# Tuning an antibody against ribosomal protein uS17c

The target was small ribosomal subunit protein uS17c from *Phaeodactylum tricornutum*: MPVKQQIGIVISNKMQKTIVVKIENRYPHPMYSKTLIKTKKYLAHDELGECNIGDQVLVEECRPLSKRKRWKLIKILSKSSLIN

The starting antibody Fv, numbered sequentially along each chain: VH: EVQLVESGGGLVQPGGSLRLSCAASGFSVRDGIINWVRQAPGKGLEWVGEIESDGDDVTTHYAESVKGRFTISRDDSKNSLYLQMNSLKTEDTAVYYCARGHSPILHQLIGEDIEHPWGQGTTVTVSS VL: DIVMTQTPLSLSVTPGQPASISCKSSQSLLLLDGKNPLNWVLQKPGQSPQRLIYEASNRASGVPDRFSGSGSGTDFTLKISRVEAEDVGVYYCMQEYKINTFGQGTKLEIK

A model of the two together, with the target as the first chain:
């Protein structure tokens, strides 16, 4: 079964091993030649506690598939230097 | 002060419609979870539905007993939620509450002092 | 739907004595991060409901420390270490794992 992966920016790491990730979805407007941007926040599990605010991360969708789902950190794609 | 206030209850005949309001103060309806919960006379609490908001991204869910008949919506200009109830049945007779649900995302972003109020309730009576 | 089953449905307690209410779910509520989205709610006579416990074991703001929640997966417990007259009412568990469902309620009375 394919699992959904997303790229986002860490916006909170206040709680142990849990991050909030902001994900931006872009899609074309059906009637105009401009891009529509939607953002959504997800809760992701950072098992090793590695993430800092501003890091770009790859996360993977996990069970449950309901509103209480948790994403899983797969890897940090880019570290923010502003958080050190 | 964080508060929820329901209004719009009343007497309606079976098959009729009614819209309930839930006005929020002290927090924005644009973020987090609001539930609608009802209590029939002499009975326990029954979850009716929810609206989960992340700014403009809105998701709603409903109990099977009301799916297709009830709709939850958000009015940002009034910082309020609505419960539109159509095709009402006598078993829909209850006190209706709105209540702030726990949002883990919002809790992590804001902190542990988030209040989770319930409103005072508004009574809906469906009877001939 | 996830069915929540409370026991007992009614409880009569002498003031100062402990009370314990059980809540069982028809499927596990355990999330990947080890949390259980299980709430306890109290409705005092003639009042709106109020939240006591969230995520199985966390007390809501303003809730006395004589209330404690525990459990994981399918089995959850609310304990009151010393029951007081103001604790009378109906206690509900509610899961938030998949939509929401309430237990049947447990009526607590003072002997």
């Amino acid at each position: 079964m394919p699992v959904k992966q997303q790229i986002g920016i860490v916006i909170s790491n206040k709680m142990q091993k849990t991050i909030v990730v902001k994900i931006e979805n872009r899609y074309p407007h059906p009637m105009y030649s401009k891009t529509l941007i939607k953002t959504k926040k997800y809760l992701a599990h950072d098992e090793l506690g590695e993430c800092n605010i501003g890091d770009q991360v790859l996360v993977e969708e996990c069970r449950p598939l309901s509103k209480r789902k948790r994403w899983k950190l797969i890897k940090i794609l880019s570290k923010s230097s502003l958080i050190n | 002060e964080v508060q929820l206030v329901e209004s719009g209850g009343g007497l309606v005949q079976p098959g009729g419609s009614l819209r309930l309001s839930c006005a929020a103060s002290g927090f924005s309806v644009r973020d987090g979870i609001i539930n609608w919960v009802r209590q029939a006379p002499g009975k326990g609490l029954e979850w009716v539905g929810e609206i989960e908001s992340d700014g403009d991204d809105v998701t709603t869910h409903y109990a099977e007993s009301v799916k297709g008949r009830f709709t939850i919506s958000r009015d940002d200009s009034k910082n309020s939620l609505y419960l539109q109830m159509n095709s009402l049945k006598t078993e829909d007779t209850a006190v209706y509450y709105c209540a702030r649900g726990h949002s883990p995302i919002l809790h992590q972003l804001i902190g542990e002092d988030i209040e989770h109020p319930w409103g005072q309730g508004t009574t809906v009576t469906v009877s001939s | 739907d996830i069915v929540m089953t409370q026991t007992p449905l009614s409880l009569s307690v002498t003031p100062g004595q402990p009370a314990s209410i059980s809540c069982k779910s028809s499927q596990s509520l355990l999330l990947l991060d080890g949390k259980n989205p299980l709430n306890w709610v109290l409705q005092k006579p003639g009042q709106s409901p109020q939240r006591l416990i969230y995520e199985a074991s966390n007390r809501a703001s303003g809730v006395p420390d004589r209330f404690s929640g525990s459990g994981s997966g399918t089995d959850f417990t609310l304990k009151i270490s010393r029951v007081e007259a103001e604790d009378v009412g109906v206690y509900y568990c509610m899961q938030e794992y998949k939509i929401n469902t309430f237990g049947q309620g447990t009526k607590l009375e003072i002997k």

All structures and shifts in binding were predicted, not measured.

## Step 1: CDR-H3 and CDR-L3

Against the starting design, heavy-chain S103D with light-chain E96D ranked higher for predicted binding and became the parent, the design to build on. Heavy-chain Ser103 had no steady contact, whereas Asp103 formed a salt bridge with target Arg68. Light-chain Asp96 gave up the longer glutamate's hold on that arginine. The handover may have helped, but neither change was tested alone.

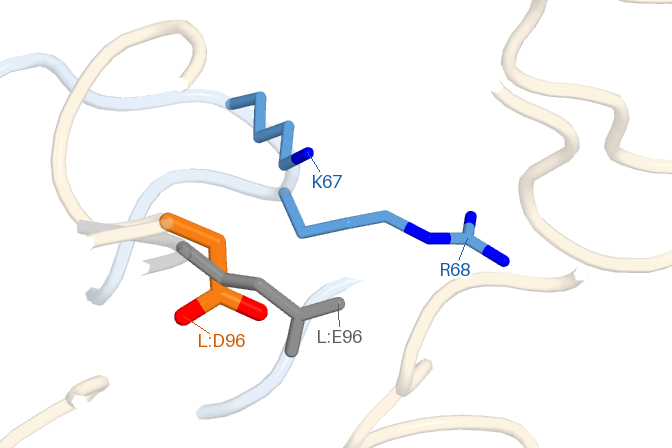
Light-chain E96D, with the old side chain gray, the new one orange, and target Lys67 and Arg68 blue. The close-ups each come from a single predicted structure, whose polar contacts are dashed; some don't hold up in repeat predictions, and the text doesn't count them.

## Step 2: CDR-H1 and CDR-H2

For heavy-chain I33G/E52D, the prediction was a loss of affinity, so the parent stayed. Both original residues grazed target Lys67 and Arg68; afterward, only Asp52 brushed Lys67. Such faint contacts explained little, though glycine may have loosened its loop.

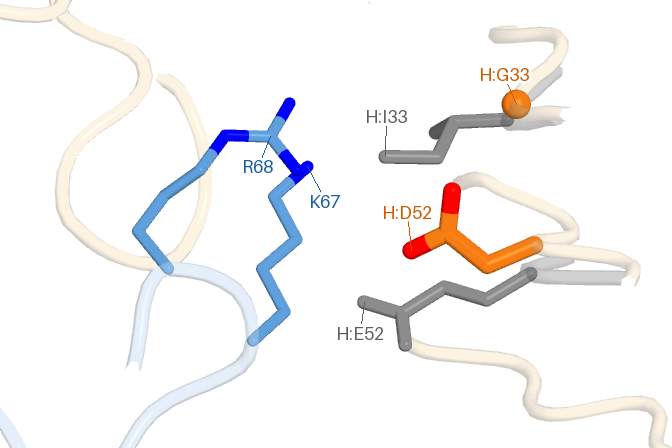
Heavy-chain I33G/E52D beside target Lys67 and Arg68.

## Step 3: CDR-H1 and CDR-H3

Heavy-chain I33W/Q108H was judged equivalent to the parent in modelled binding and was not kept. Trp33 rested against target Lys67. His108 preserved glutamine's hydrogen bonds to target Ser12 and the Thr18 backbone while touching more of the surrounding surface, yet the extra contact brought no net benefit.

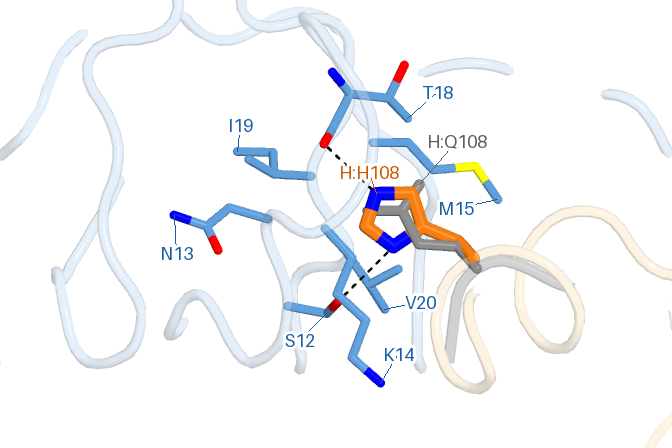
Heavy-chain Q108H among target Ser12, Met15, Thr18 and Val20.

## Step 4: CDR-L1 and CDR-L3

Compared with the parent, light-chain L31E/D96E ranked about equally for predicted binding and was set aside. Glu31 traded leucine's contact with target Pro64 for salt bridges to Arg63 and Arg70, and Glu96 regained a backbone hydrogen bond to target Arg68. Light-chain Asp33 lost its own bridge to Arg70, perhaps offsetting those gains.

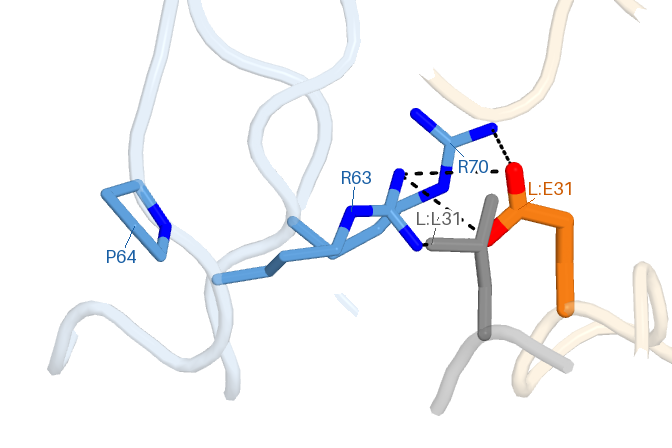
Light-chain L31E near target Arg63, Pro64 and Arg70.

## Step 5: CDR-H3

Heavy-chain I105K/Q108K brought a large predicted loss of affinity and was dropped. Ile105 had nestled against target Val20, Tyr42 and Leu43, and Gln108 against Met15, Thr18 and Val20. The variant could not be placed reliably. Burying two positive charges on a largely nonpolar patch of a basic protein was probably costly.

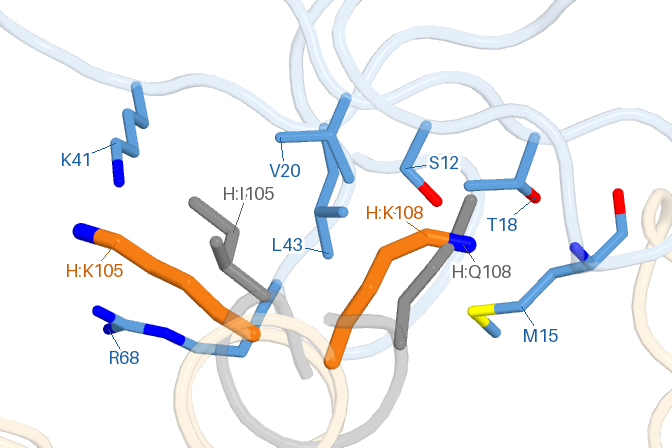
Heavy-chain I105K/Q108K with target Met15, Val20, Lys41 and Leu43.

## Step 6: CDR-H2 and CDR-H3

Modelled binding for heavy-chain D57G/P104I was judged far worse, and the parent stood. Asp57 had paired with target Lys40, while Pro104 lay against target Leu43 and Arg70. No trustworthy complex emerged; losing the charge pair, proline's rigidity or both could have been responsible.

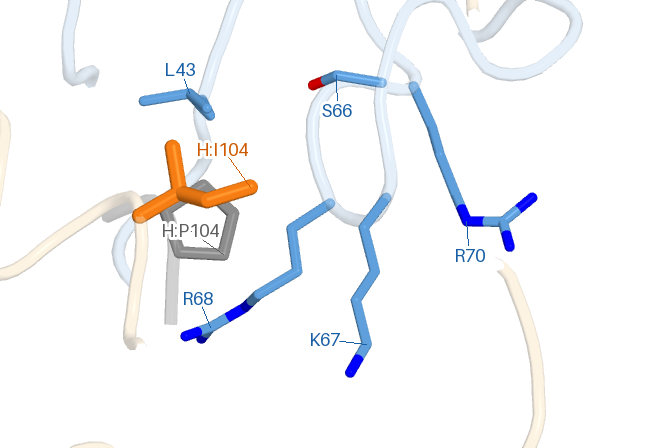
Heavy-chain P104I near target Leu43, Arg68 and Arg70.

## Step 7: CDR-H3 and CDR-L3

Heavy-chain H107V with light-chain N100S ranked about level with the parent for predicted binding and was not adopted. Valine took over histidine's packing against target Met15, and serine preserved asparagine's hydrogen bond to target Lys67. The smaller residues apparently did the same jobs.

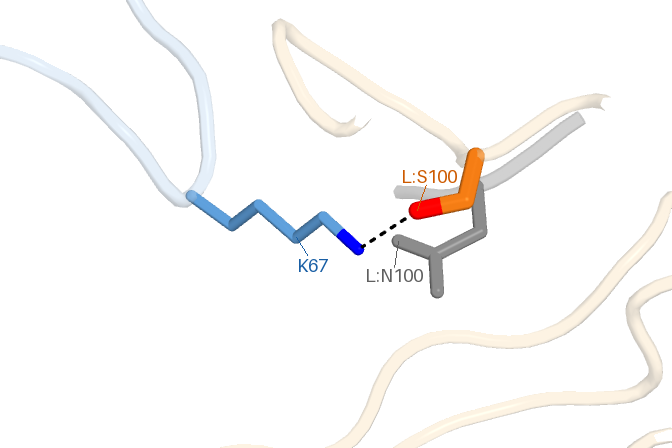
Light-chain N100S beside target Lys67.

## Step 8: CDR-H1 and CDR-H3

For heavy-chain G32E/I110Y, predicted affinity fell sharply, and the pair was discarded. Gly32 had only skimmed target Arg68, and Ile110 target Lys14. With the variant's placement uncertain, contacts offered no explanation, though larger side chains might have distorted the loops.

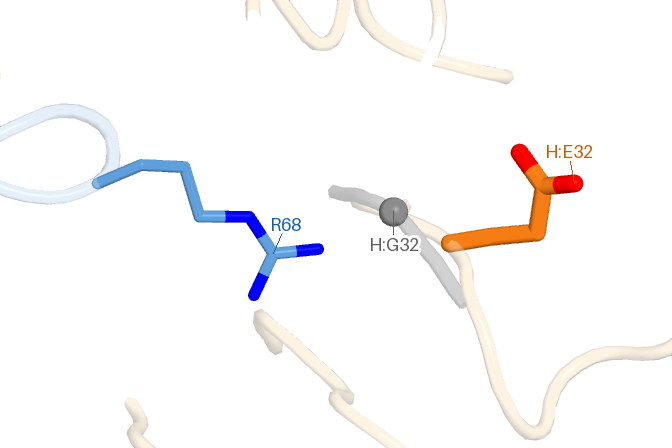
Heavy-chain G32E beside target Arg68.

## Step 9: CDR-H2 and CDR-H3

Heavy-chain D57E/Q108K was judged far worse than the parent in computed binding and was rejected. It yielded no dependable structure. Glu57 retained the charge that had paired with target Lys40, so suspicion fell on Lys108, which replaced a neutral hydrogen-bonding residue near target Met15 and Val20. That agreed with step 5, although lysine was never tested alone.

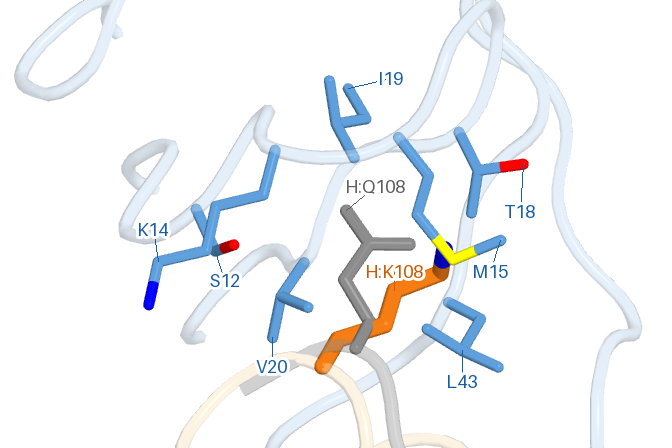
Heavy-chain Q108K among target Ser12, Lys14, Met15 and Val20.

## Step 10: CDR-H2 and CDR-L1

Heavy-chain S53K with light-chain D33I ranked far lower for predicted binding, leaving the parent in place. The first put a positive charge where serine had brushed target Arg68; the second removed the acid paired with target Arg70. Poorer charge matching was plausible, but the modelled complex was too uncertain to confirm it.

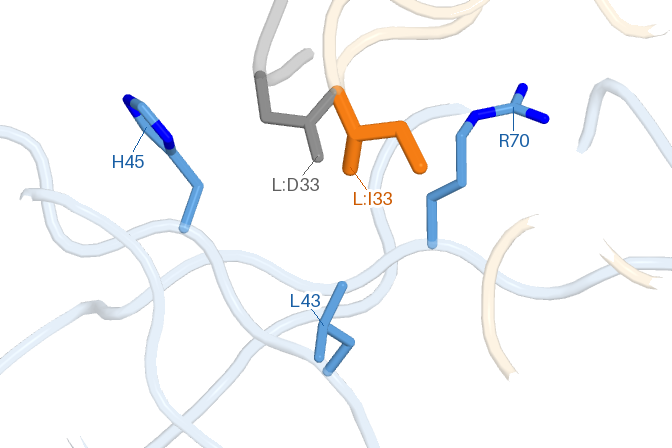
Light-chain D33I near target Leu43, His45 and Arg70.

## Step 11: CDR-H3 and CDR-L3

The predicted outcome of heavy-chain I105Q with light-chain Y97M was weaker affinity, so neither was kept. Gln105 still touched target Lys41 and Arg68 but lost Val20, Tyr42 and Leu43, suggesting that this patch preferred a hydrophobic partner. Met97 exchanged tyrosine's packing against target Pro64 for Ser66, which may also have mattered.

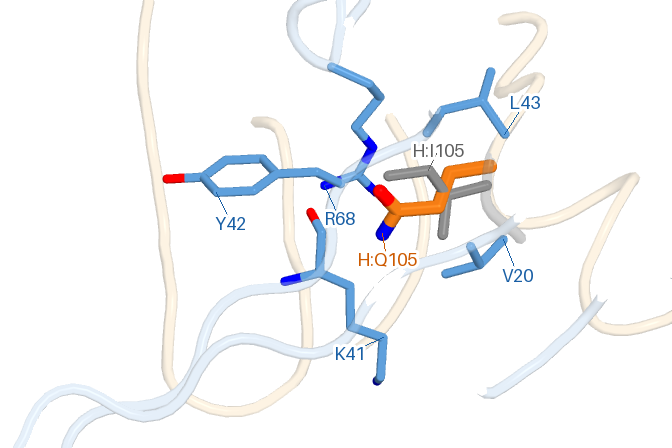
Heavy-chain I105Q with target Val20, Lys41, Tyr42 and Leu43.

## Step 12: CDR-L1 and CDR-L3

Light-chain D33G/D96A was judged equivalent in modelled binding, and the parent remained. Gly33 lost the salt bridge to target Arg70, and Ala96 a glancing contact with target Lys67. Both acids seemed dispensable in this parent, so losing that bridge was unlikely to explain step 10 by itself.

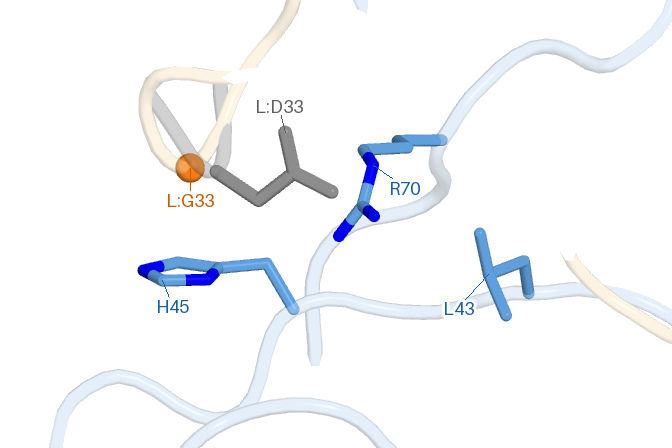
Light-chain D33G near target Leu43, His45 and Arg70.

## Step 13: CDR-L1 and CDR-L3

Benchmarked against the parent, light-chain L31D/K98G ranked higher for predicted binding and replaced it. Leu31 had touched target Pro64 and Arg70, whereas Asp31 lay against Leu65 and Ser66. Lys98 had merely grazed target Ser66, but the Gly98 backbone hydrogen-bonded to Lys67.

The pose shifted too: heavy-chain Glu52 gained a salt bridge to target Arg68, while heavy-chain Glu50 lost one to Lys67. Making the antibody more negative beside this basic loop may have encouraged the rearrangement.

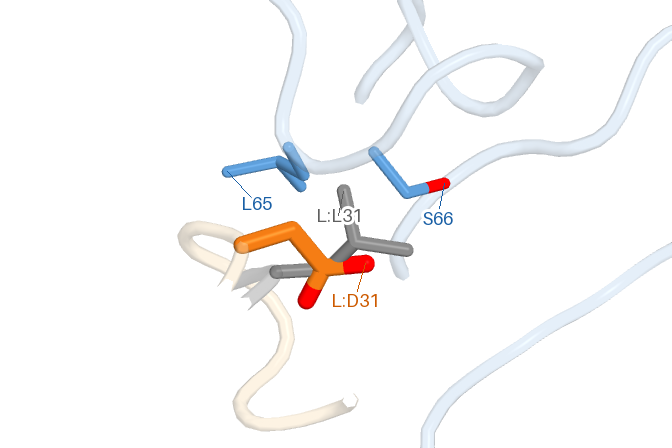
Light-chain L31D beside target Leu65 and Ser66, with the old binder laid onto the new pose.

## Step 14: CDR-L3

For light-chain D96R/Y97L, the prediction was a large loss of affinity, and the parent stayed. Asp96 had by now formed salt bridges with target Lys67 and Arg68. Arginine replaced them with a backbone hydrogen bond and a like charge near Lys67, making repulsion a likely cause. Position 97 only brushed that lysine before and after.

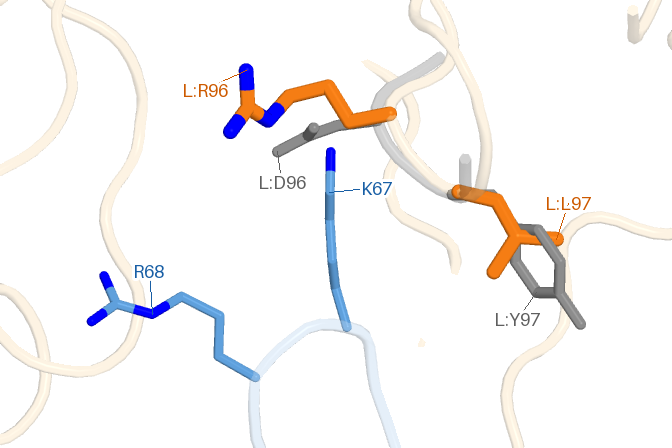
Light-chain D96R/Y97L beside target Lys67 and Arg68.

## Step 15: CDR-H1 and CDR-H2

Heavy-chain I33E/D57Q was judged far worse than the parent in computed binding and was dropped. Glu33 swapped packing against target Arg68 for salt bridges to Lys67 and Arg68, while Gln57 left target Lys40 for Lys38. The new charge pairs apparently could not repay the lost packing, the lost Lys40 bridge or both.

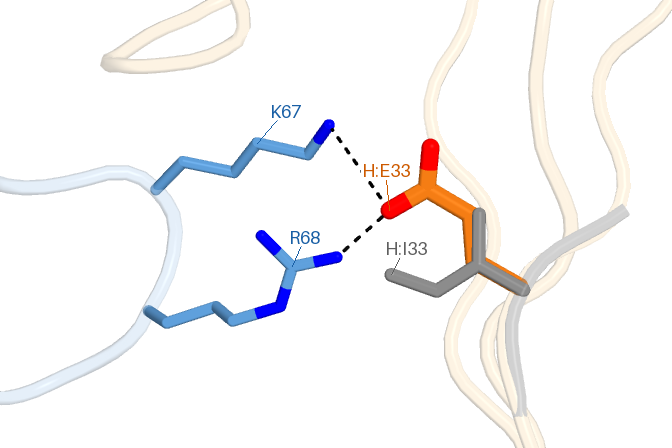
Heavy-chain I33E beside target Lys67 and Arg68.

## Step 16: CDR-H3

Heavy-chain H107Q/Q108M ranked higher for predicted binding and became the parent. Position 107 stayed in marginal contact with target Met15. Met108 gave up glutamine's side-chain hydrogen bonds but kept its backbone bond to target Ser12 and extended its packing to Asn13 and Ile19. A flexible, nonpolar side chain probably suited this site, though Gln107 may have contributed.

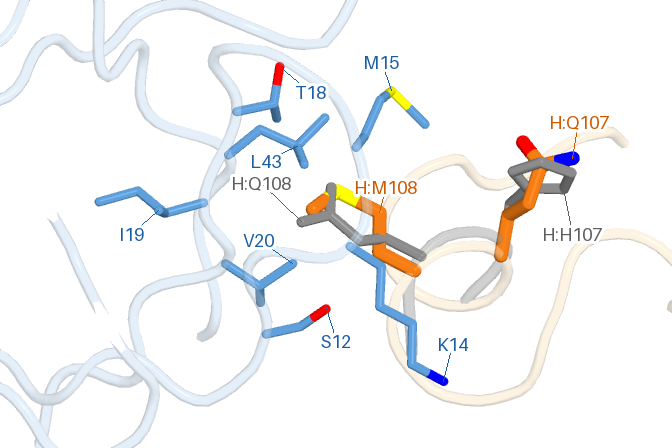
Heavy-chain H107Q/Q108M among target Ser12, Met15, Ile19 and Val20.

## Step 17: CDR-H2 and CDR-L1

Heavy-chain E52R with light-chain D33K produced a steep predicted loss of affinity and was rejected. In the parent, Glu52 paired with target Arg68 and Asp33 with target Lys69. Reversing both charges presumably turned attraction into repulsion, though the variant had no reliable binding geometry to inspect.

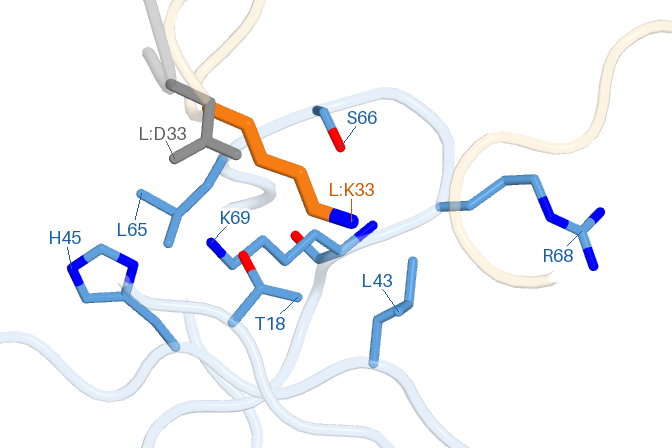
Light-chain D33K near target Leu65, Arg68 and Lys69, with the variant laid onto the parent's pose.

## The resulting design

The best design came from step 16 and ranked far above the start for predicted binding. It carried heavy-chain S103D/H107Q/Q108M and light-chain L31D/E96D/K98G, and its interface was modelled with moderate confidence.

Its sequence: VH: EVQLVESGGGLVQPGGSLRLSCAASGFSVRDGIINWVRQAPGKGLEWVGEIESDGDDVTTHYAESVKGRFTISRDDSKNSLYLQMNSLKTEDTAVYYCARGHDPILQMLIGEDIEHPWGQGTTVTVSS VL: DIVMTQTPLSLSVTPGQPASISCKSSQSLLDLDGKNPLNWVLQKPGQSPQRLIYEASNRASGVPDRFSGSGSGTDFTLKISRVEAEDVGVYYCMQDYGINTFGQGTKLEIK

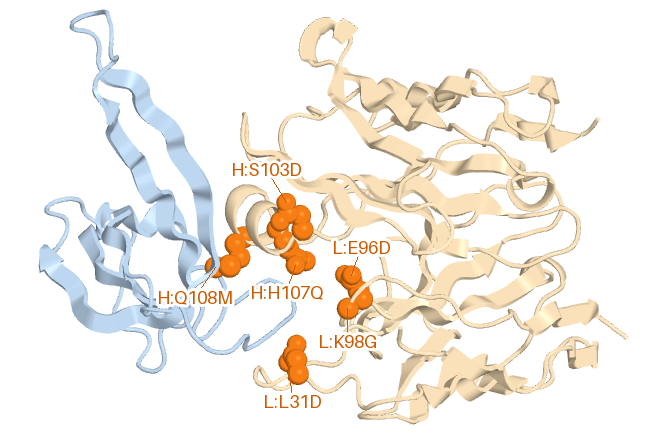
The final complex, with the target pale blue, the binder pale orange and side chains that differ from the start as orange spheres.

## What this target wants

The predictions favored hydrophobic side chains on the target patch around Met15, Val20 and Leu43, supplied by heavy-chain Pro104, Ile105, Met108 and Leu109.

Around that patch, they favored acids facing the target's basic residues: heavy-chain Glu52, Asp54 and Asp57 for Arg68, Lys41 and Lys40, and light-chain Asp33 and Asp96 for Lys69 and Lys67. Heavy-chain Ile33 and light-chain Asp31 and Leu32 added packing along the target's Arg63–Lys69 loop, where light-chain Gly98 offered a backbone hydrogen bond.

Because changes came in pairs, single-position lessons remained inferences. Still, the predictions disfavored variants that put lysine or glutamine at heavy-chain 105, put lysine at heavy-chain 108, removed the acid at heavy-chain 57, or added positive charge beside the basic loop. Extra salt bridges were no guarantee of better predicted binding when they displaced existing contacts.